A nanobody against the urease accessory protein UreE

The target was UreE from Nocardioidaceae, or possibly one domain of it. UreE proteins help deliver nickel to urease.

Target sequence: MERAQIAISDVSRHRLRVVTDAGTECVVALPRGVHLSDGAVLSIEDDRAVVVRVEAREWLRIQAHDVSAALRLGHLAGHLHWRVRFQDQELWVGRDDLGADYLARLSTLLEDGAITILDGGCT

Starting nanobody (VHH): QVQLVESGGSLVQPGGSLRLSCAASGRTSSIRAMGWFRQAPGKEREFVAAIQWKGDSTNYADSAKGRFTLSRDNTKNTVYLQMNSLKPDDTAVYYCAATRYLIRSFSEEFFNYWGQGTQVTVSS

Computed backbone of the complex, before any changes:
């Protein structure tokens, strides 16, 4: 069974070109509103099947230590247009969206001890 | 605002021991963690060990666990790396590093202050 790896940013596209691990080039056309999931099976020509593998997003995980810190962190992340997830009492920020200066942007919160940078996460 | 000075690097035989020291001076009240990184010839700099001021929590890279012990002397703002059972693979420049951030990830990008490094060579 052939595998095609796609970026997580491409799972919502209705047309994309992929190359499988066997070297097959495929054009995938999906109806509007359909997203590809990791492990999705696509039927291709000659009754062959391709399994889709979605690349995991890398995250910077940040813990805020009180409500004030959480509000300050959330406001900053929103102002900078960072892509975020909320996981319990952590803010996860997509590493692809961080600029080179992101530690400078967080510096006041870090120096105040208001937040802790945790290990990274994957979806 | 913080200066770090390493000492103790030397030539040792395989199986030997060595103790590195790093003294911090300047605005040391801002330090939240100190530790050690190392860089072997032709390799990227890698984390070795760090101690967090709060709780005296120590963290070790897998390559250091069981052989290296990190300790600190708060009265002197000094950390020590006791390295036992040294192997040729431990040959590197060892850098002291410090951060003013609360961190649980010991990537070098989170460390604000760096020493100039001390050479450790493990060779017969």
């Amino acid at each position: 069974m052939e595998r095609a790896q796609i970026a997580i940013s491409d799972v919502s596209r209705h047309r994309l070109r992929v190359v499988t691990d066997a070297g097959t080039e495929c054009v995938v056309a999906l109806p509007r509103g359909v997203h590809l999931s990791d492990g999705a099976v696509l039927s291709i020509e000659d009754d062959r099947a391709v399994v889709v593998r979605v690349e995991a997003r890398e995250w910077l995980r940040i813990q805020a230590h009180d409500v004030s810190a959480a509000l300050r962190l959330g406001h900053l992340a929103g102002h900078l247009h960072w892509r975020v997830r909320f996981q319990d009492q952590e803010l996860w920020v997509g590493r692809d969206d961080l600029g080179a200066d992101y530690l400078a942007r967080l510096s006041t919160l870090l120096e105040d001890g208001a937040i802790t940078i945790l290990d990274g996460g994957c979806t | 605002q913080v200066q770090l000075v390493e000492s103790g690097g030397s030539l040792v035989q395989p199986g030997g021991s060595l103790r590195l020291s790093c003294a911090a001076s300047g605005r040391t009240s801002s330090i939240r963690a100190m530790g050690w990184f190392r860089q072997a010839p032709g390799k990227e700099r890698e984390f070795v060990a760090a101690i967090q001021w709060k709780g005296d929590s120590t963290n070790y890279a897998d390559s250091a666990k069981g052989r290296f012990t990190l300790s600190r002397d708060n009265t002197k703002n000094t950390v020590y790396l006791q390295m036992n059972s040294l192997k040729p693979d431990d040959t590197a420049v060892y850098y002291c590093a410090a951060t003013r951030y609360l961190i649980r990830s010991f990537s070098e990008e989170f460390f604000n202050y760096w020493g100039q490094g001390t050479q450790v060579t493990v060779s017969s």

The site combined helical residues of the target, including Y102, L103, L110 and E111, with the strand from I115 to I117 and its flanking loops. The binder approached it mainly through CDR3. Residues are numbered sequentially along each chain, not by an antibody scheme. All structures and effects reported here came from computer predictions of the interface, not from measurement.

1. The mutation R100K shortened a CDR3 side chain that lay against target E111 and formed a salt bridge with it. The calculation favored the change, and the variant became the parent sequence. Lysine kept both interactions, so the contacts did not explain its advantage.

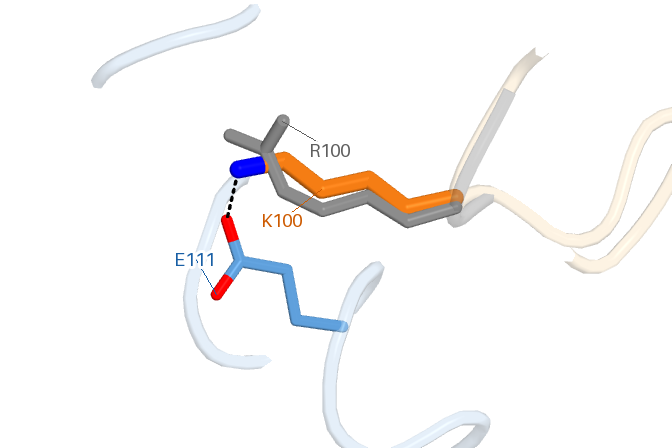
R100K beside target E111, with the old side chain in gray, the new one in orange and target residues in blue. Throughout, dashed lines are the polar contacts of just the one model drawn; the text counts only contacts that most of the models share.

2. I103Y placed an aromatic ring in CDR3 where isoleucine had rested on target I117. This was predicted to be very harmful. No reliable binding arrangement emerged, perhaps because tyrosine was too bulky to reproduce the fit between the two isoleucines.

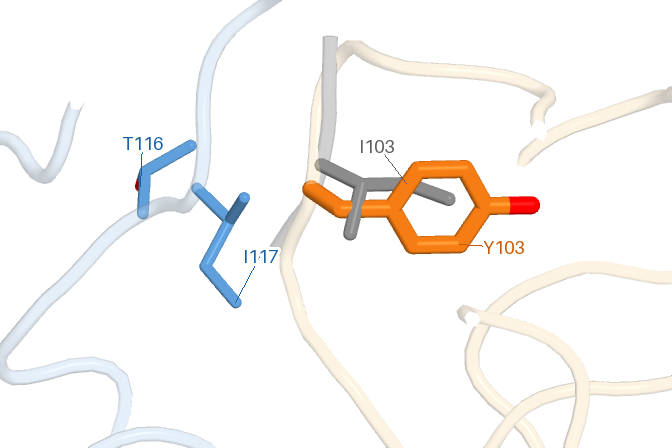
I103Y with target T116 and I117.

3. F110S removed a CDR3 ring that touched target L103 and I117. The calculation strongly disfavored it and could not place the binder with confidence. A small, polar serine presumably could not cover these hydrophobic side chains.

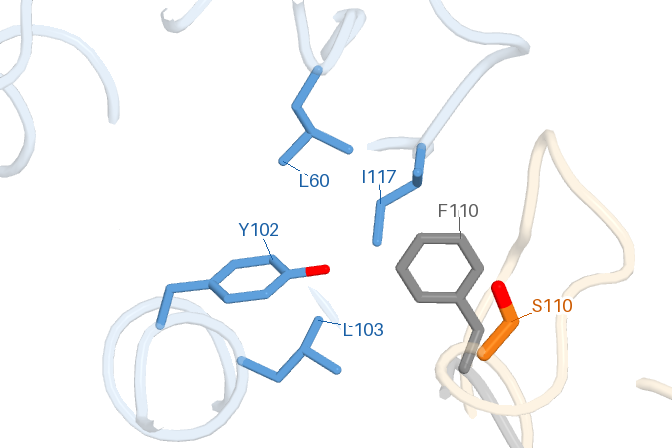
F110S, laid onto the earlier design's pose, with target L60, Y102, L103 and I117.

4. In CDR1, R32N replaced an arginine that donated a hydrogen bond to the backbone of target E111. The mutation was predicted to be harmful, and the binder's position became uncertain. Asparagine can also donate hydrogen bonds, but it is uncharged and probably lacked the reach.

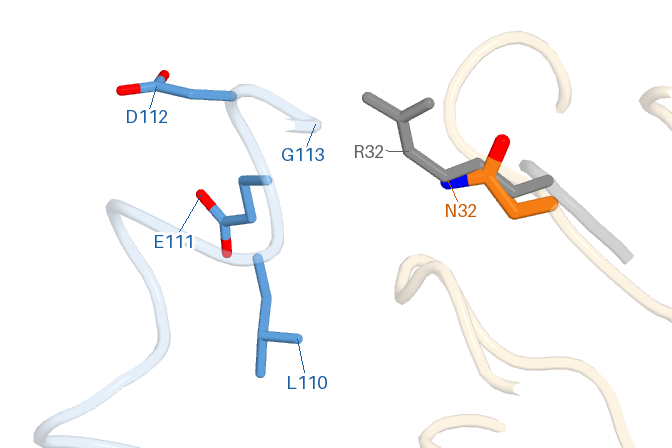
R32N near target L110, E111, D112 and G113.

5. S105G deleted the side chain of a CDR3 serine that only grazed target I117, L118 and D119. It was disfavored by the calculation, which gave no dependable pose. Since little contact was at stake, the added flexibility of glycine may have unsettled the loop.

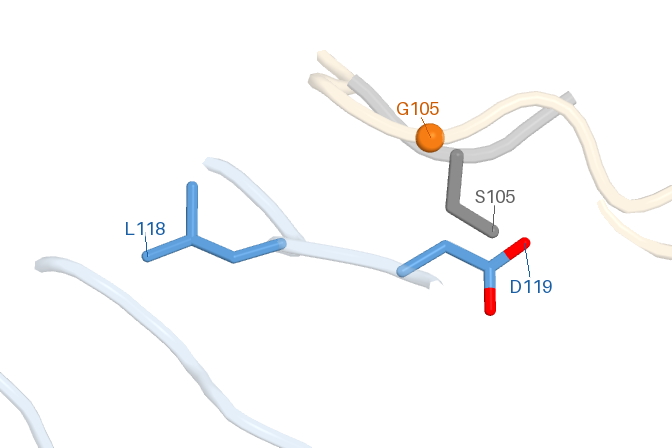
S105G with target L118 and D119.

6. I103S put a small hydroxyl side chain in place of the binder isoleucine lying on target I117. The predicted effect was harmful. Serine merely brushed target T116 and I117, and a new contact between binder E109 and target L103 did not compensate. Together with the tyrosine trial, this suggested a need for a medium-sized nonpolar group.

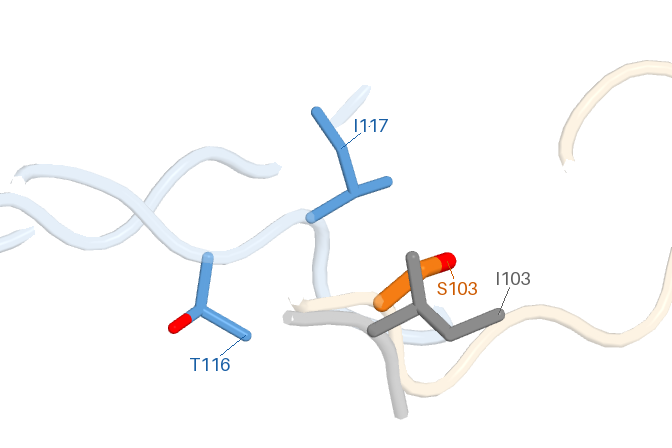
I103S with target T116 and I117.

7. S105N introduced an amide where the binder's serine lightly touched target I117, L118 and D119. The calculation strongly favored this mutation, which joined R100K in the parent sequence. Asparagine settled against target D119, while binder F110 gained a contact with target L60. The somewhat larger polar group may have suited the acidic loop residue and seated CDR3 more closely.

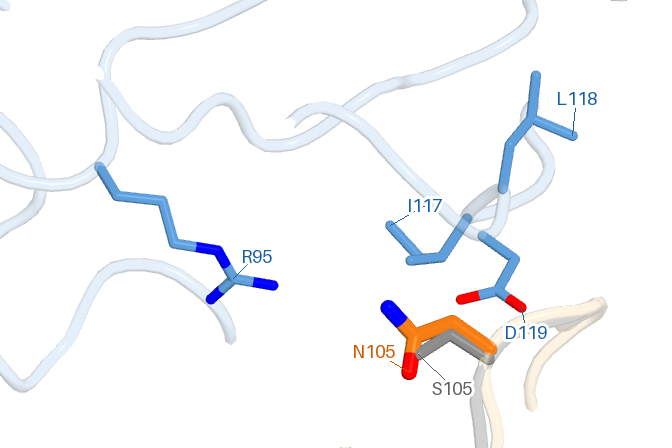
S105N among target R95, I117, L118 and D119.

8. R32H substituted an imidazole for the binder arginine that was hydrogen-bonded to the target E111 backbone. The prediction was that this would be very harmful. Histidine made no consistent contact with the target. Like asparagine, it is shorter than arginine and mostly neutral, either of which could account for the loss.

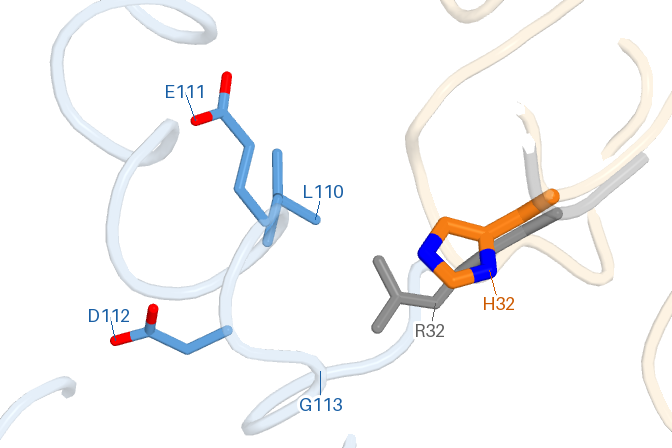
R32H near target L110, E111, D112 and G113.

9. R32G removed altogether the binder side chain that reached the backbone of target E111. It was strongly disfavored by the calculation, and no trustworthy pose was found. All three replacements pointed to the value of a long, positive donor at this acidic end of the target helix.

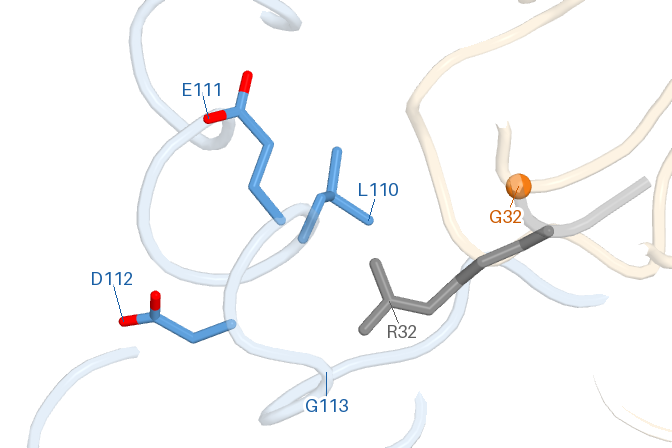
R32G near target L110, E111, D112 and G113.

10. I103N exchanged the binder isoleucine on target I117 for a polar residue of similar size. This was predicted to be very harmful. Asparagine touched target L110 and I117 and hydrogen-bonded to the I117 backbone, and binder Y101 and E109 gained contacts with target E111 and L103, respectively. However, the pose shifted. Binder R32 lost its bond to target E111, and binder L102 lost both its contact with target T116 and its backbone bond to I117. The new hydrogen bond apparently came at the expense of the original alignment.

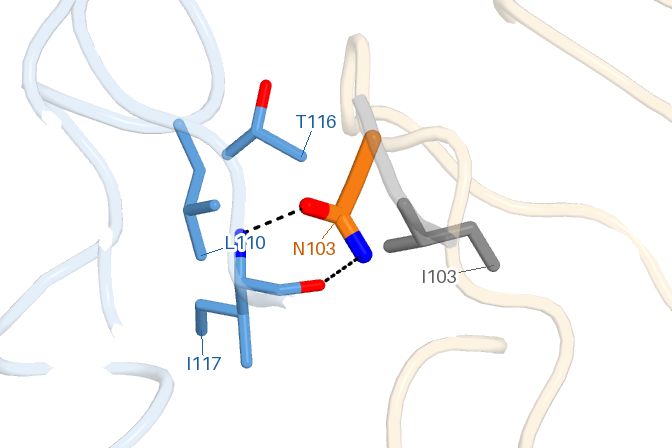
I103N with target L110, T116 and I117.

11. N105V placed a branched hydrocarbon where the binder's asparagine met target D119. The calculation weighed heavily against it. Valine touched target L118 as well as D119, but binder F110 lost its contact with target L60. Valine cannot hydrogen-bond through its side chain and prefers different backbone angles, so either polarity or loop shape may have been responsible.

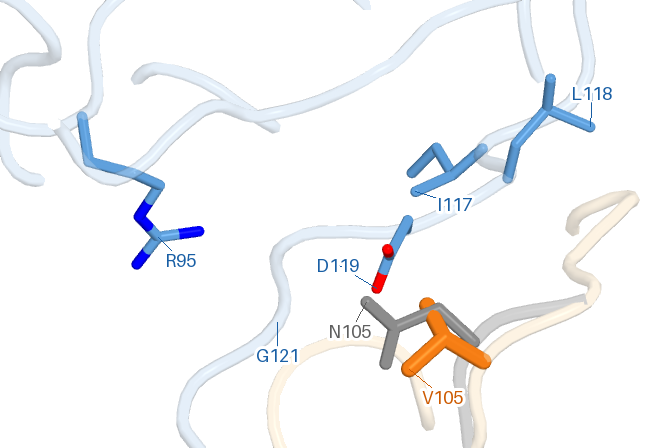
N105V among target R95, I117, L118, D119 and G121.

12. L102S shortened a CDR3 leucine that lay against target G113 and T116 and shared a backbone hydrogen bond with I117. The mutation was predicted to be helpful and was carried into the parent sequence. Serine kept the I117 bond and the T116 contact, adding a hydrogen bond to T116 and a backbone bond to target L110. Next door, binder Y101 gained contacts with target L103, S107 and E111. The smaller residue probably let the loop draw closer to the helix while giving the threonine a polar partner.

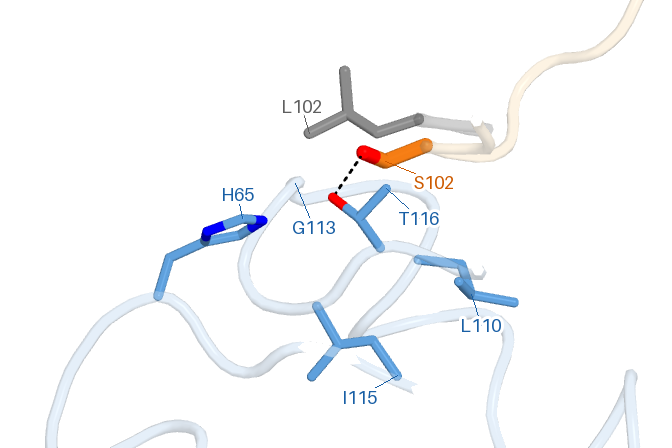
L102S among target H65, L110, G113, I115 and T116.

13. R104E reversed the charge of a CDR3 residue that touched target L118 and was paired through its backbone with I117. The predicted effect was essentially neutral, and the parent sequence kept arginine. Glutamate preserved both interactions and also met target T116, while binder N105 lost a contact with target I117. The backbone seemed to matter more here than the charge.

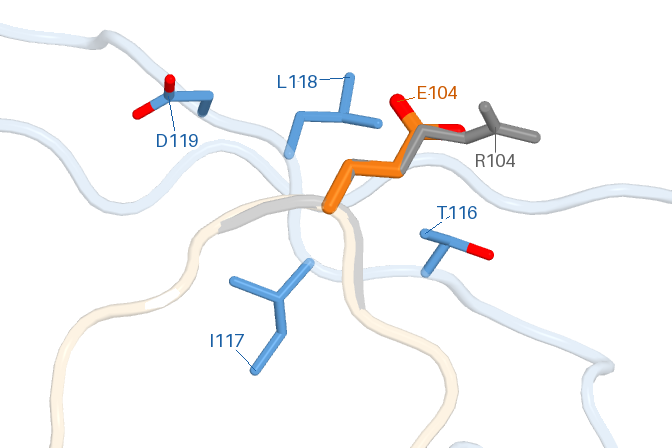
R104E with target T116, I117, L118 and D119.

14. S102H enlarged the binder serine that touched and hydrogen-bonded to target T116 and made backbone bonds with L110 and I117. The calculation strongly disfavored the change. Histidine retained those backbone bonds, lay against target G113 and added hydrogen bonds to the L110 and G113 backbone. Yet the T116 interactions disappeared, as did the bond from binder R32 to target E111. As with leucine, the larger side chain appeared to fit less well than serine.

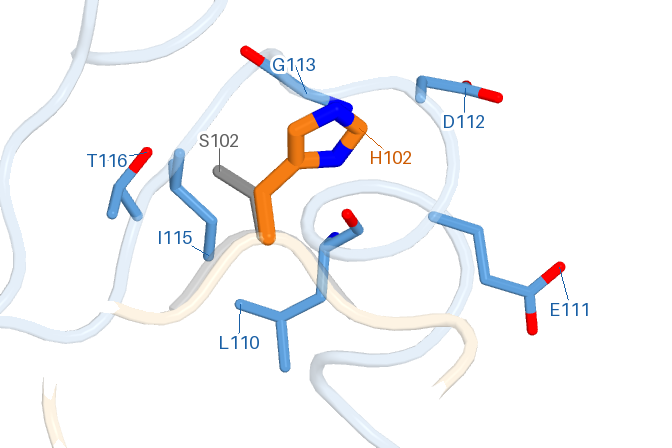
S102H among target L110, E111, D112, G113, I115 and T116.

15. Y101Q replaced a CDR3 ring that spanned target L103, S107, L110 and E111. It was predicted to be very harmful. Glutamine kept only the L110 contact, and binder N105 lost its contact and backbone bond with target I117. The broad ring had likely both covered the helix and steadied the rest of the loop.

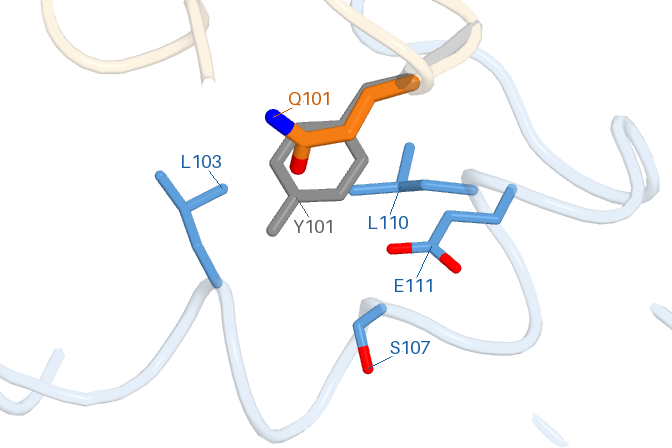
Y101Q with target L103, S107, L110 and E111.

The best design carried R100K, L102S and S105N. The calculation favored it far above the starting nanobody and modelled its interface with confidence.

Final sequence: QVQLVESGGSLVQPGGSLRLSCAASGRTSSIRAMGWFRQAPGKEREFVAAIQWKGDSTNYADSAKGRFTLSRDNTKNTVYLQMNSLKPDDTAVYYCAATKYSIRNFSEEFFNYWGQGTQVTVSS

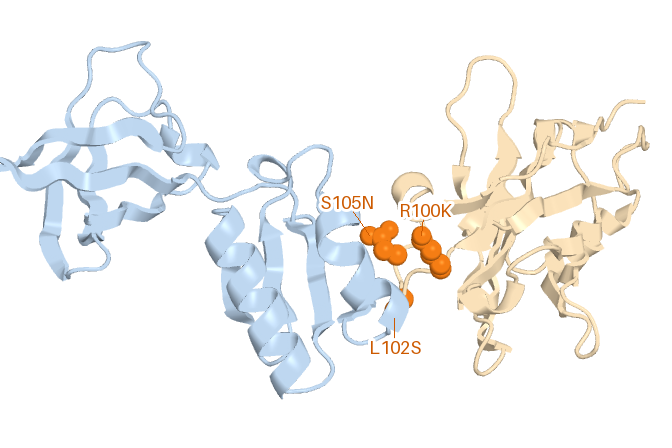
The whole final complex, with the target in pale blue, the binder in pale orange and the side chains that differ from the start as orange spheres.

The predictions favored a CDR3 that ran along the target strand, with binder residues 102, 104 and 105 forming backbone hydrogen bonds to target I117. Three binder side chains supplied the main hydrophobic cover: Y101 on the helix, the compact I103 on target I117, and F110 across target L60, L103 and I117. Positive residues were preferred at the acidic helix end, with binder R32 reaching the backbone of target E111 and D112, and K100 pairing with the E111 side chain. Binder E109 engaged target R95 and Y102 but was never varied.

Among the residues tried, a small hydroxyl was favored at binder position 102 and an amide at 105, while 104 accepted either charge. The predictions argued against shortening R32, replacing the rings at 101 or 110 with smaller polar groups, putting polar or bulky residues at 103, enlarging 102, and using glycine or valine at 105. Extra hydrogen bonds brought no predicted benefit when existing anchors were lost with them.